The target is TssJ, a type VI secretion system lipoprotein from Nannocystis.

Target sequence: MTRRSLLAAMLVALASALPGCKAEAPPKTPKEPTVTLTVRAAKNSNNGRPLQVVVRTATRKSFVEDDYSTVARLVVQPDETVVQTLVVLPGQESVIPLTFAKAPEAIAVYGLFSSSKGESWKLLAERPAAIAVITGESAFERSDVRVRDISKARN

Starting binder sequence: DDDDEDDLLSPEKFERFAAVLKRRLAEAIKQGDAAKAQNALQRVFERVEEQASDENREAVYRKIIDIYLRFLYLLQKQQQ

Predicted starting complex, target first:
Amino acid sequence: MTRRSLLAAMLVALASALPGCKAEAPPKTPKEPTVTLTVRAAKNSNNGRPLQVVVRTATRKSFVEDDYSTVARLVVQPDETVVQTLVVLPGQESVIPLTFAKAPEAIAVYGLFSSSKGESWKLLAERPAAIAVITGESAFERSDVRVRDISKARN
Amino acid sequence: DDDDEDDLLSPEKFERFAAVLKRRLAEAIKQGDAAKAQNALQRVFERVEEQASDENREAVYRKIIDIYLRFLYLLQKQQQ
């Protein structure tokens, strides 16, 4: 039953052609907070191989507890915290709007690199409005997180 | 009495395990069947959970993911 939801990950591989960002005022749908995720894979990303990326809502505790095997299992059997999985190719950029029922306190981004060291395969973004990451040869090489600005809340 | 010495990190046992996974992934790619590839990976993970020790489990998962990613690379080359 949940296997059909995995097909959605394949639809996001070509991010540079995301046309919805220029739409007029969207319909007044329920207030669904959105976080823009940008994943830019360097030309040498994961030693020239595709990289499996997993994105889930998290707490600081669950982020620390998440190890490689736990995240790898989420690729085939995602739970309700998994908001997106995607495969990124070397030299590609993916731009994905993530939508939530409620603004998440934190989002974790994992790259299942073949030979990463330490914690270089995972990152935690707290109260994000946007997340931009670069995947390198065996690690996330850069991340930029734009935090939500509550003082600008209005129509 | 056959304790955890039957760890999947044994070269002989892992090679047999890896050969089965590679065959199933190749069949799934040839048929263009993503669900079949996911099922193959899921079955492998289930066996790792049953057979790998806590100390070796991450290393086994990394090897399995590496096999999977290498097959995705081969698929990428074929579509050029």

Every structure here is modelled, and every verdict on binding is a prediction drawn from the modelled interface, not a measurement.

## Gln38, Arg57, Tyr61 and Leu72

Is a variant with Gln38→Leu, Arg57→Gln, Tyr61→Asp and Leu72→Thr predicted to bind worse than its parent, the best design so far? In binder helix 3, Tyr61 rests on target Tyr68, Ser69, Ala72 and Arg73, Arg57 meets target Ser69, and Leu72 grazes target Val87. Gln38, in helix 2, brushes target Val75 and Val76.

Yes, far worse, so the starting design remains the parent. No reliable pose emerges. Replacing a broadly packed ring with a small acid is a plausible cause, though four swaps change together.

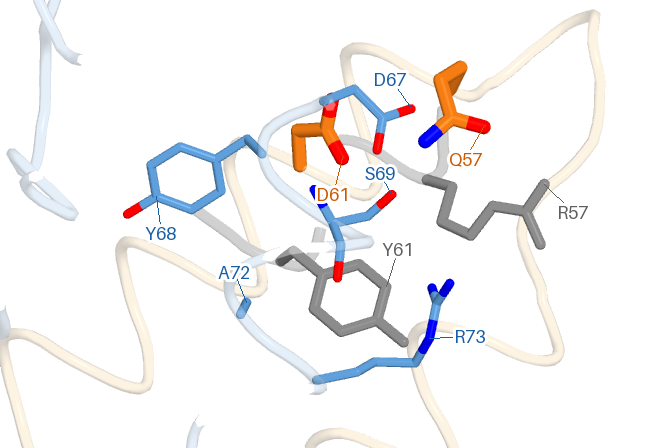
Tyr61→Asp and Arg57→Gln, laid onto the parent's pose by target Tyr68, Ser69, Ala72 and Arg73, with old side chains gray, new ones orange and target residues blue. Here and below, any dashes link polar atoms that lie close in one sampled model; some don't hold up in repeat predictions, and the text doesn't count them.

## Leu41 and Glu49

Do Leu41→Val and Glu49→Arg enhance predicted binding? Both sit in helix 2, where Leu41 touches target Val76 and Glu49 forms a salt bridge with target Arg73.

No, it is greatly diminished. Val41 still reaches target Val76, and binder Gln42 picks up target Gln77, but the salt bridge gives way to neighbouring positive charges. Repulsion, the shorter side chain at 41, or both may be responsible.

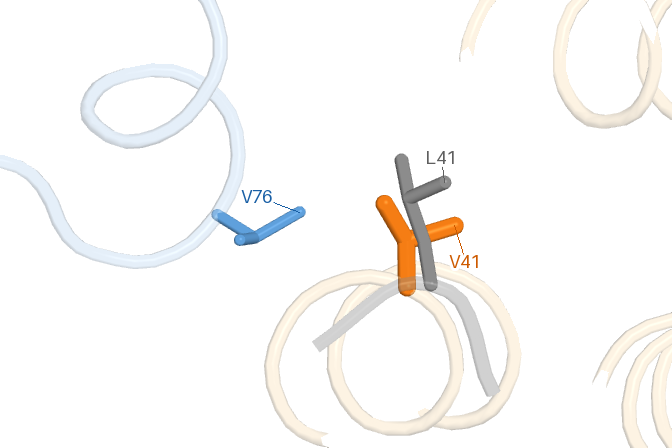
Leu41→Val beside target Val76.

## Tyr61 and Arg62

Do Tyr61→Trp and Arg62→Ser affect modelled binding? Binder Tyr61 covers the target helix from Tyr68 to Arg73. Binder Arg62 leans on target Tyr68 and hydrogen-bonds to Ser116 and the Phe113 backbone in a target loop.

They seem to: it weakens sharply, and the binder has no dependable placement. Serine is probably too short for arginine's bonds, and tryptophan may crowd the helix.

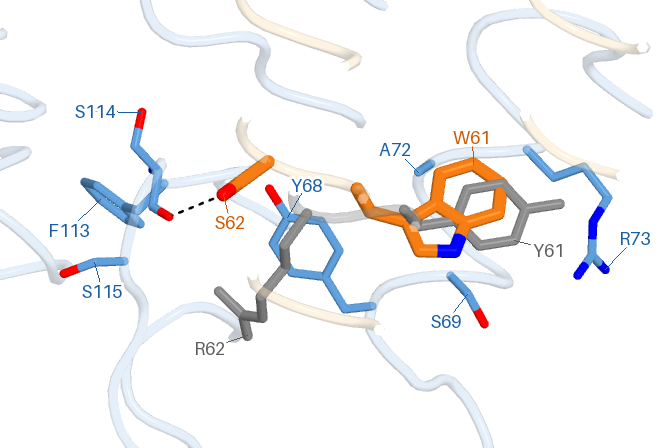
Tyr61→Trp and Arg62→Ser near target Tyr68, Ala72, Arg73 and Phe113.

## Tyr61 and Gln76

Do Tyr61→Leu and Gln76→Asn make a better binder in the model? Tyr61 lies along the target helix, while Gln76, late in helix 3, only skims target Leu89.

No, a worse one. Leu61 keeps only target Ser69, Asn76 makes no lasting contact, and binder Ile65 loses target Leu112. Leucine apparently cannot cover the surface that a flat ring does.

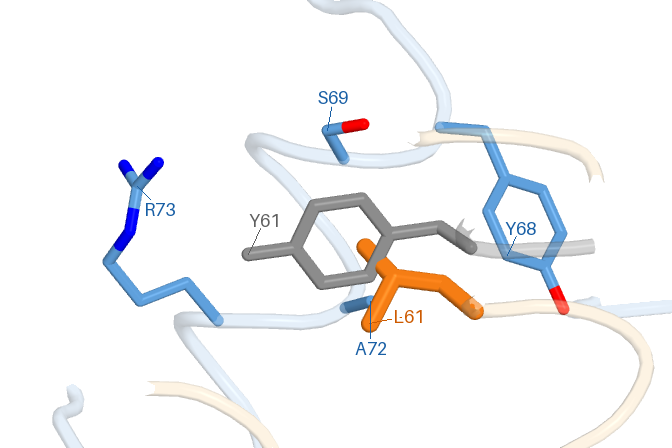
Tyr61→Leu with target Tyr68, Ser69, Ala72 and Arg73.

## Glu49 and Tyr68

Can I order Glu49→Pro with Tyr68→Ala and expect to keep binding? Binder Glu49 pairs with target Arg73, and the binder's own Tyr68, in helix 3, lightly touches target Gln52.

No, predicted binding drops. Neither new residue holds a contact, and the pose shifts. Proline may distort helix 2, while alanine removes bulk that could support the binder's fold.

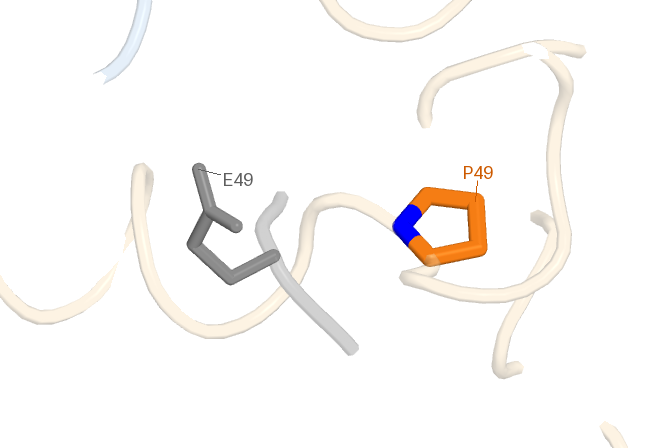
Glu49→Pro, with the parent laid onto the new pose and no target residue near enough to draw.

## Arg62 and Asp66

Should Arg62→Lys and Asp66→Glu be carried forward? Binder Arg62 touches target Tyr68 and bonds to target Phe113 and Ser116. Asp66, a turn along helix 3, forms a salt bridge with target Arg49 and a hydrogen bond with target Ser114.

No, they seem to undermine predicted binding. Lys62 still bonds to target Ser116 and Glu66 keeps the salt bridge, but the bonds to target Phe113 and Ser114 vanish. This loop likely needs the right geometry as well as the right charges.

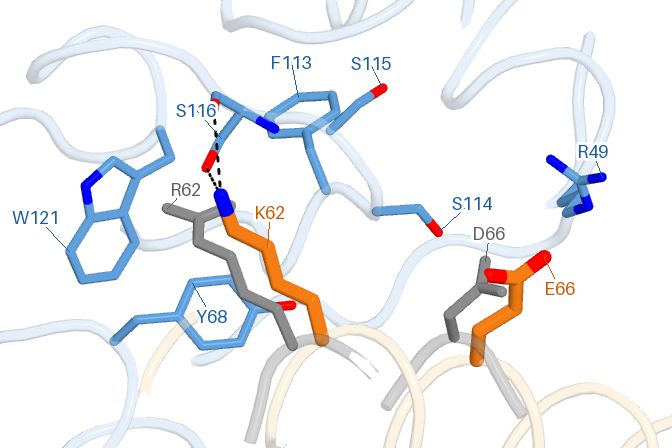
Arg62→Lys and Asp66→Glu near target Arg49, Phe113, Ser114 and Ser116.

## Phe45, Arg57, Tyr61 and Leu69

Is the variant with Phe45→Gln, Arg57→His, Tyr61→Phe and Leu69→Thr predicted to bind worse than the parent? Phe45, in helix 2, sits against target Ala72, Arg73 and Val76. In helix 3, Arg57 and Tyr61 meet the same target helix, and Leu69 contacts target Pro50, Leu51 and Gln52.

Yes, worse. Gln45 only grazes its partners, His57 disengages, and Phe61 keeps just target Tyr68 and Ser69, although Thr69 adds target Val87. Thinner packing around target Ala72 is a likely cost.

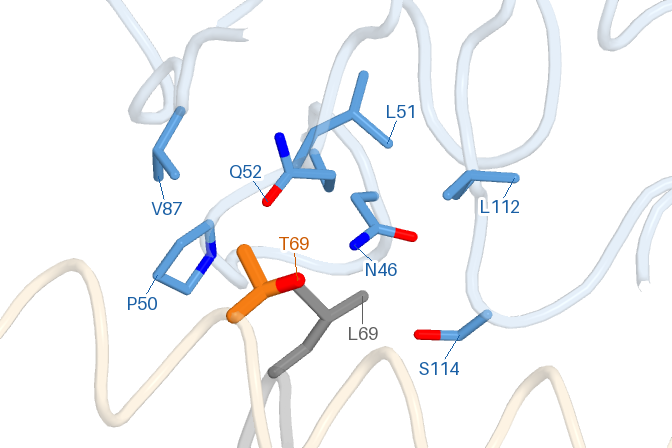
Leu69→Thr with target Pro50, Leu51, Gln52 and Val87.

## Gln38 and Tyr68

Is modelled binding enhanced by Gln38→Met and Tyr68→Asn? Binder Gln38 brushes target Val75 and Val76, and binder Tyr68 brushes target Gln52.

No, it falls steeply. Neither replacement stays in touch with the target. Losing such faint contacts does not explain so large a drop, though binder Tyr68 may have a structural role.

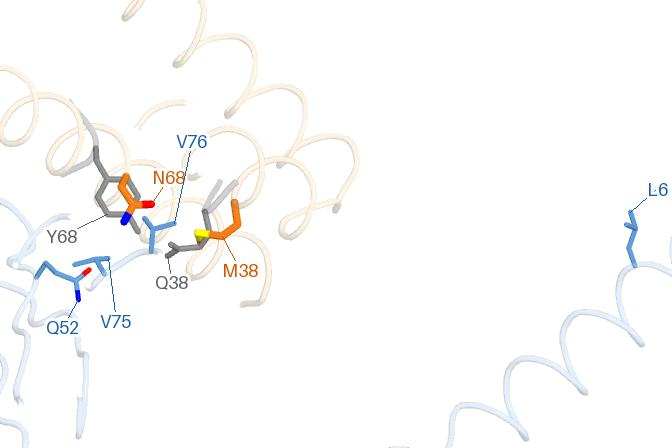
Gln38→Met and Tyr68→Asn near target Gln52, Val75 and Val76.

## Asn39 and Asp66

Do Asn39→Phe and Asp66→His affect predicted binding? Asn39, in helix 2, has no stable target partner, whereas Asp66 engages target Arg49 and Ser114.

They seem to: it weakens. Phe39 also finds no partner. His66 keeps the hydrogen bond to target Ser114 and touches target Arg49, but without a salt bridge, suggesting that negative charge helps here.

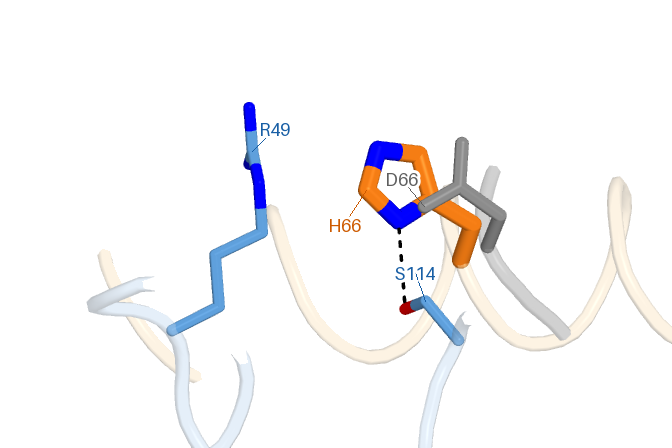
Asp66→His with target Arg49 and Ser114.

## Gln38, Phe45, Ile65 and Arg70

Do Gln38→Leu, Phe45→Arg, Ile65→Phe and Arg70→Asn make a better binder in the model? Gln38 skims the target helix and Phe45 covers its Ala72, Arg73 and Val76. In helix 3, Ile65 fits against target Ala72 and Leu112, and Arg70 lies against the similarly charged target Arg49.

No, a much worse one, with no trustworthy pose. Arg45 would bring positive charge to a largely nonpolar patch beside target Arg73, and Phe65 may be too bulky. Neither effect is isolated.

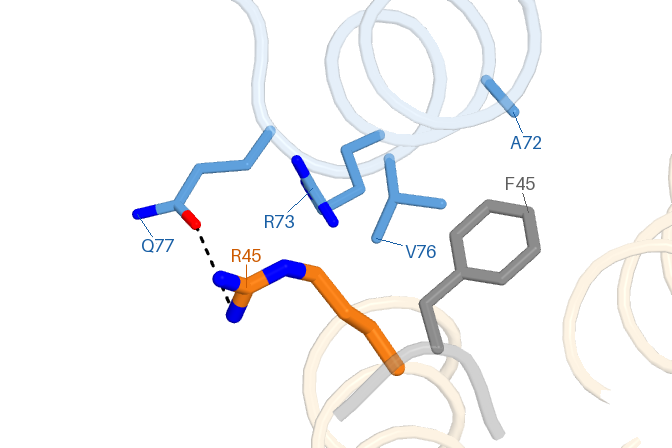
Phe45→Arg near target Ala72, Arg73 and Val76.

## Gln38, Leu41, Leu69 and Leu72

Can I order Gln38→Val, Leu41→Ala, Leu69→Asn and Leu72→Tyr and expect to keep binding? Binder Gln38 grazes target Val75 and Val76, and Leu41 presses on the latter. Binder Leu69 covers target Pro50 to Gln52, and Leu72 just reaches target Val87.

No, predicted binding drops heavily. Val38 and Ala41 touch target Val76, and binder Tyr68 gains target Val75. However, Asn69 keeps only target Gln52, and Tyr72 loses contact. Weaker nonpolar packing probably contributes.

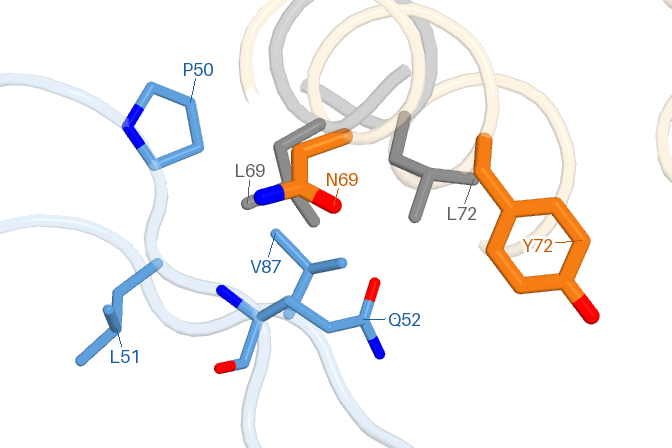
Leu69→Asn and Leu72→Tyr near target Pro50, Gln52 and Val87, with the parent laid onto the new pose.

## Gln38 and Gln42

Should Gln38→Arg and Gln42→Lys be carried forward? These helix 2 residues lie a turn apart, with Gln38 skimming target Val75 and Val76 and Gln42 resting on the latter.

Yes, they seem to boost predicted binding, and this variant becomes the parent. Arg38 makes the same light contacts, while Lys42 keeps target Val76 and adds a hydrogen bond to target Gln77. Long side chains with polar tips may suit this edge, though the credit cannot be divided.

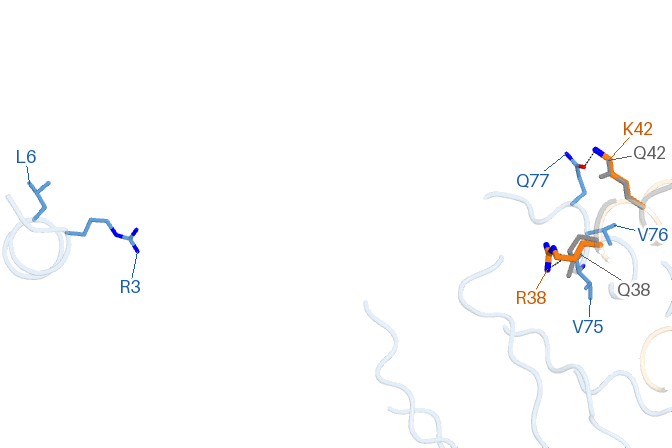
Gln38→Arg and Gln42→Lys with target Val75, Val76 and Gln77.

## Ile29 and Leu69

Is the variant with Ile29→Leu and Leu69→Thr predicted to bind worse than this parent? Ile29, in helix 1, has no regular target contact, and Leu69 now touches target Pro50 and Gln52.

No, better, and it becomes the parent. Leu29 stays off the interface, while Thr69 adds target Leu51 and Val87. Binder Asp66 settles against target Ser114 and binder Tyr68 against target Val75. Binder Lys42 leaves target Val76, and Arg70 moves away from target Arg49. Compact threonine may let helix 3 seat more closely, which suggests that its earlier companions caused that variant's loss.

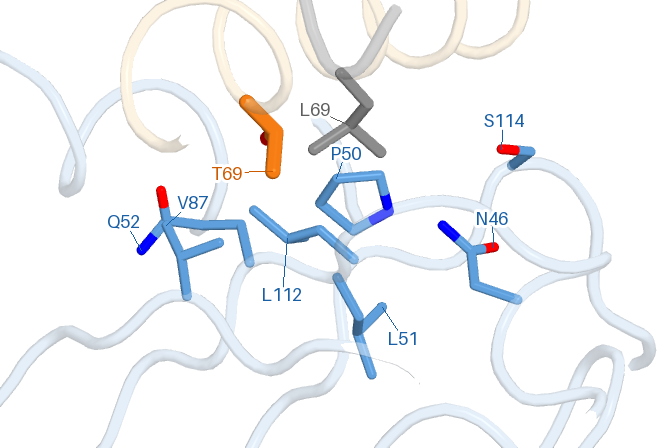
Leu69→Thr beside target Pro50, Leu51, Gln52 and Val87.

## Asp66 and Leu72

Is predicted binding enhanced by Asp66→Tyr and Leu72→Trp? In this parent, Asp66 touches and hydrogen-bonds to target Ser114, and Leu72 lies on target Val87.

No, it is strongly diminished. Tyr66 abandons target Ser114 to bond with target Arg49, while Trp72 stays on target Val87. Two large rings may be more than this close-fitting face can accommodate.

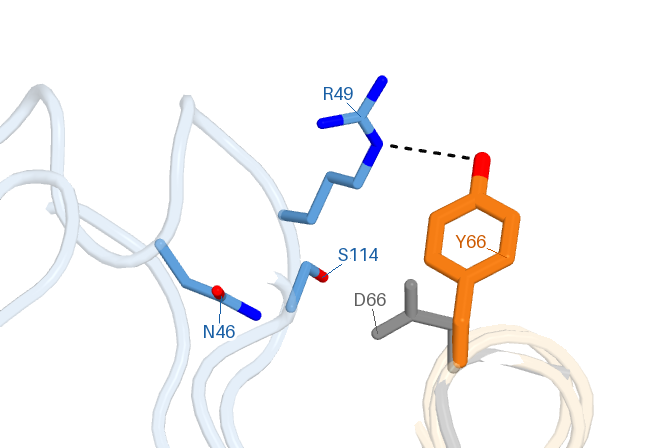
Asp66→Tyr with target Arg49 and Ser114.

## Arg57 and Glu58

Do Arg57→Ala and Glu58→Leu affect modelled binding? Early in helix 3, Arg57 grazes target Ser69 and Glu58 lies against target Tyr68.

They seem to: it weakens. Ala57 loses contact, Leu58 keeps target Tyr68, and binder Arg62 gains target Ser114. Binder Tyr61 slips off target Ala72 and Arg73, so these neighbours may help position its ring.

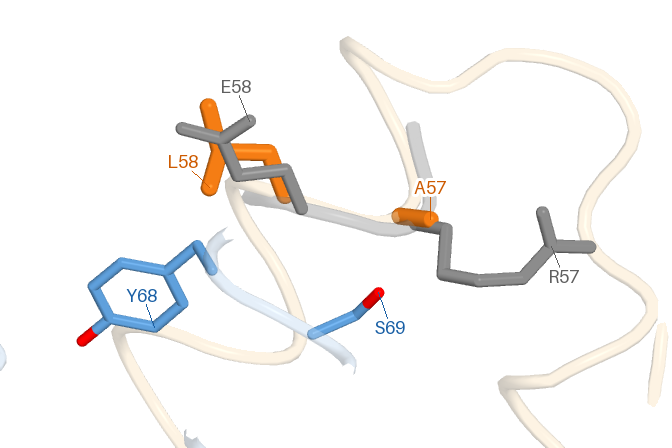
Arg57→Ala and Glu58→Leu beside target Tyr68 and Ser69.

## Arg38 and Glu58

Do Arg38→Glu and Glu58→Tyr make a better binder in the model? Binder Arg38 now rests on target Val76, and Glu58 on target Tyr68.

No, a far worse one. Glu38 hardly reaches target Val76 and Tyr58 has no persistent contact, although binder Arg62 gains a bond to the target's Ser116 backbone. Loosening both ends of the target helix could account for the loss.

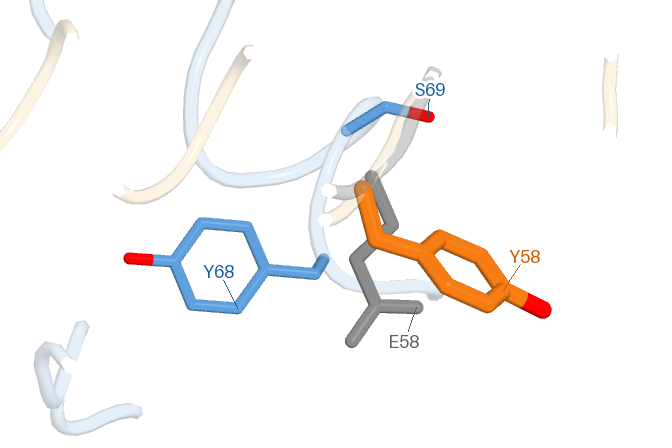
Glu58→Tyr near target Tyr68 and Ser69.

## Gln31, Ala37, Phe45 and Arg70

Can I order Gln31→Ala, Ala37→Met, Phe45→Met and Arg70→Glu and expect to keep binding? Gln31 in helix 1, Ala37 in helix 2 and Arg70 in helix 3 have no steady partners here. Phe45 covers target Ala72, Arg73 and Val76.

Yes, predicted binding improves, making this the new parent. Ala31 and Met37 stay off the interface, Met45 preserves phenylalanine's contacts, and binder Lys42 regains target Val76. Glu70 touches target Pro50 and forms a salt bridge with target Arg49. That charge match is the most evident explanation, though it is not tested alone.

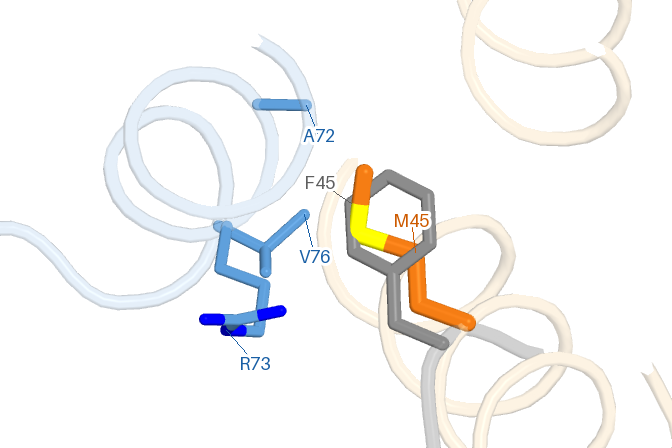
Phe45→Met with target Ala72, Arg73 and Val76.

## Arg57 and Tyr61

Should Arg57→His and Tyr61→Phe be carried forward? Binder Arg57 skims target Ser69, and Tyr61 spans target Tyr68, Ser69, Ala72 and Arg73.

They are optional: predicted binding seems unaffected, and the parent stays. His57 brushes target Ser69 and Arg73, Phe61 gives up only target Ala72, and binder Met45 loses target Arg73. The ring at 61 appears to matter more than its hydroxyl.

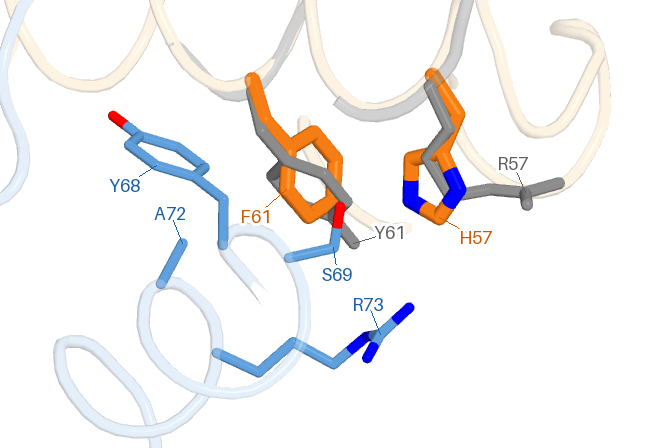
Arg57→His and Tyr61→Phe with target Tyr68, Ser69, Ala72 and Arg73.

## Lys42 and Glu49

Is the variant with Lys42→Glu and Glu49→Arg predicted to bind worse than the parent? Binder Lys42 touches target Val76, and Glu49 forms its salt bridge with target Arg73.

No, they are comparable, and the parent is kept. Glu42 holds target Val76 and hydrogen-bonds to target Gln77. Binder Arg49 makes no lasting contact, and Tyr61 loses target Ala72 and Arg73. Either the new bond compensates or the salt bridge is dispensable here, so Glu49→Arg alone may not explain the earlier steep loss.

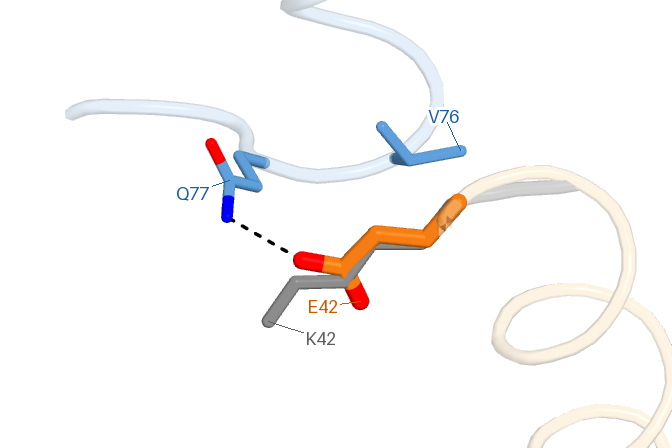
Lys42→Glu with target Val76 and Gln77.

## What TssJ wants from a binder

The best design carries Ile29→Leu, Gln31→Ala, Ala37→Met, Gln38→Arg, Gln42→Lys, Phe45→Met, Leu69→Thr and Arg70→Glu. It is predicted to bind far better than the start, with a confidently modelled interface.

Its sequence: DDDDEDDLLSPEKFERFAAVLKRRLAEALKAGDAAKMRNALKRVMERVEEQASDENREAVYRKIIDIYTEFLYLLQKQQQ

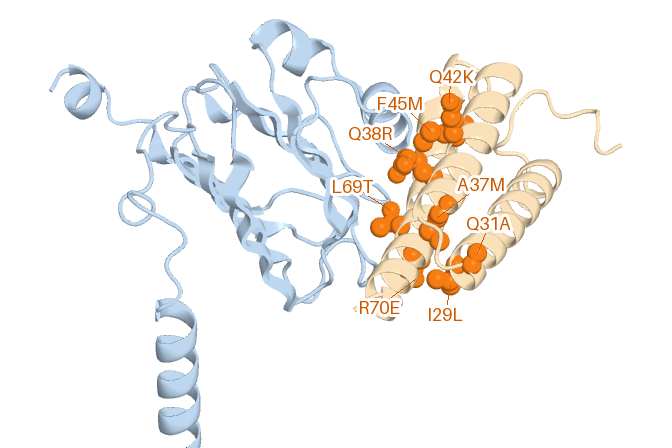
The whole complex, with the target pale blue, the binder pale orange and side chains that differ from the start as orange spheres.

Against the target helix from Tyr68 to Val76, the predictions favor a tyrosine or phenylalanine ring at binder position 61, with Met or Phe at 45, Leu41 and Ile65 supplying nonpolar packing. Binder Arg38 and a long polar residue at 42 suit target Val76, and Glu58 suits target Tyr68. Binder Glu49 pairs with target Arg73 but appears replaceable in some settings.

At the target's loops, they favor binder Arg62 and Asp66 for hydrogen bonds to Phe113, Ser114 and Ser116, and an acid at 70 facing target Arg49. Compact Thr69, with Leu72 and Tyr73, covers the patch around target Pro50 and Val87.

The predictions disfavor losing the ring at binder position 61, polar residues at 45, smaller ones at 41 or 68, large rings at 65, 66 or 72, and even conservative changes to the 62 and 66 pair. Since every variant combines swaps, these preferences remain inferences.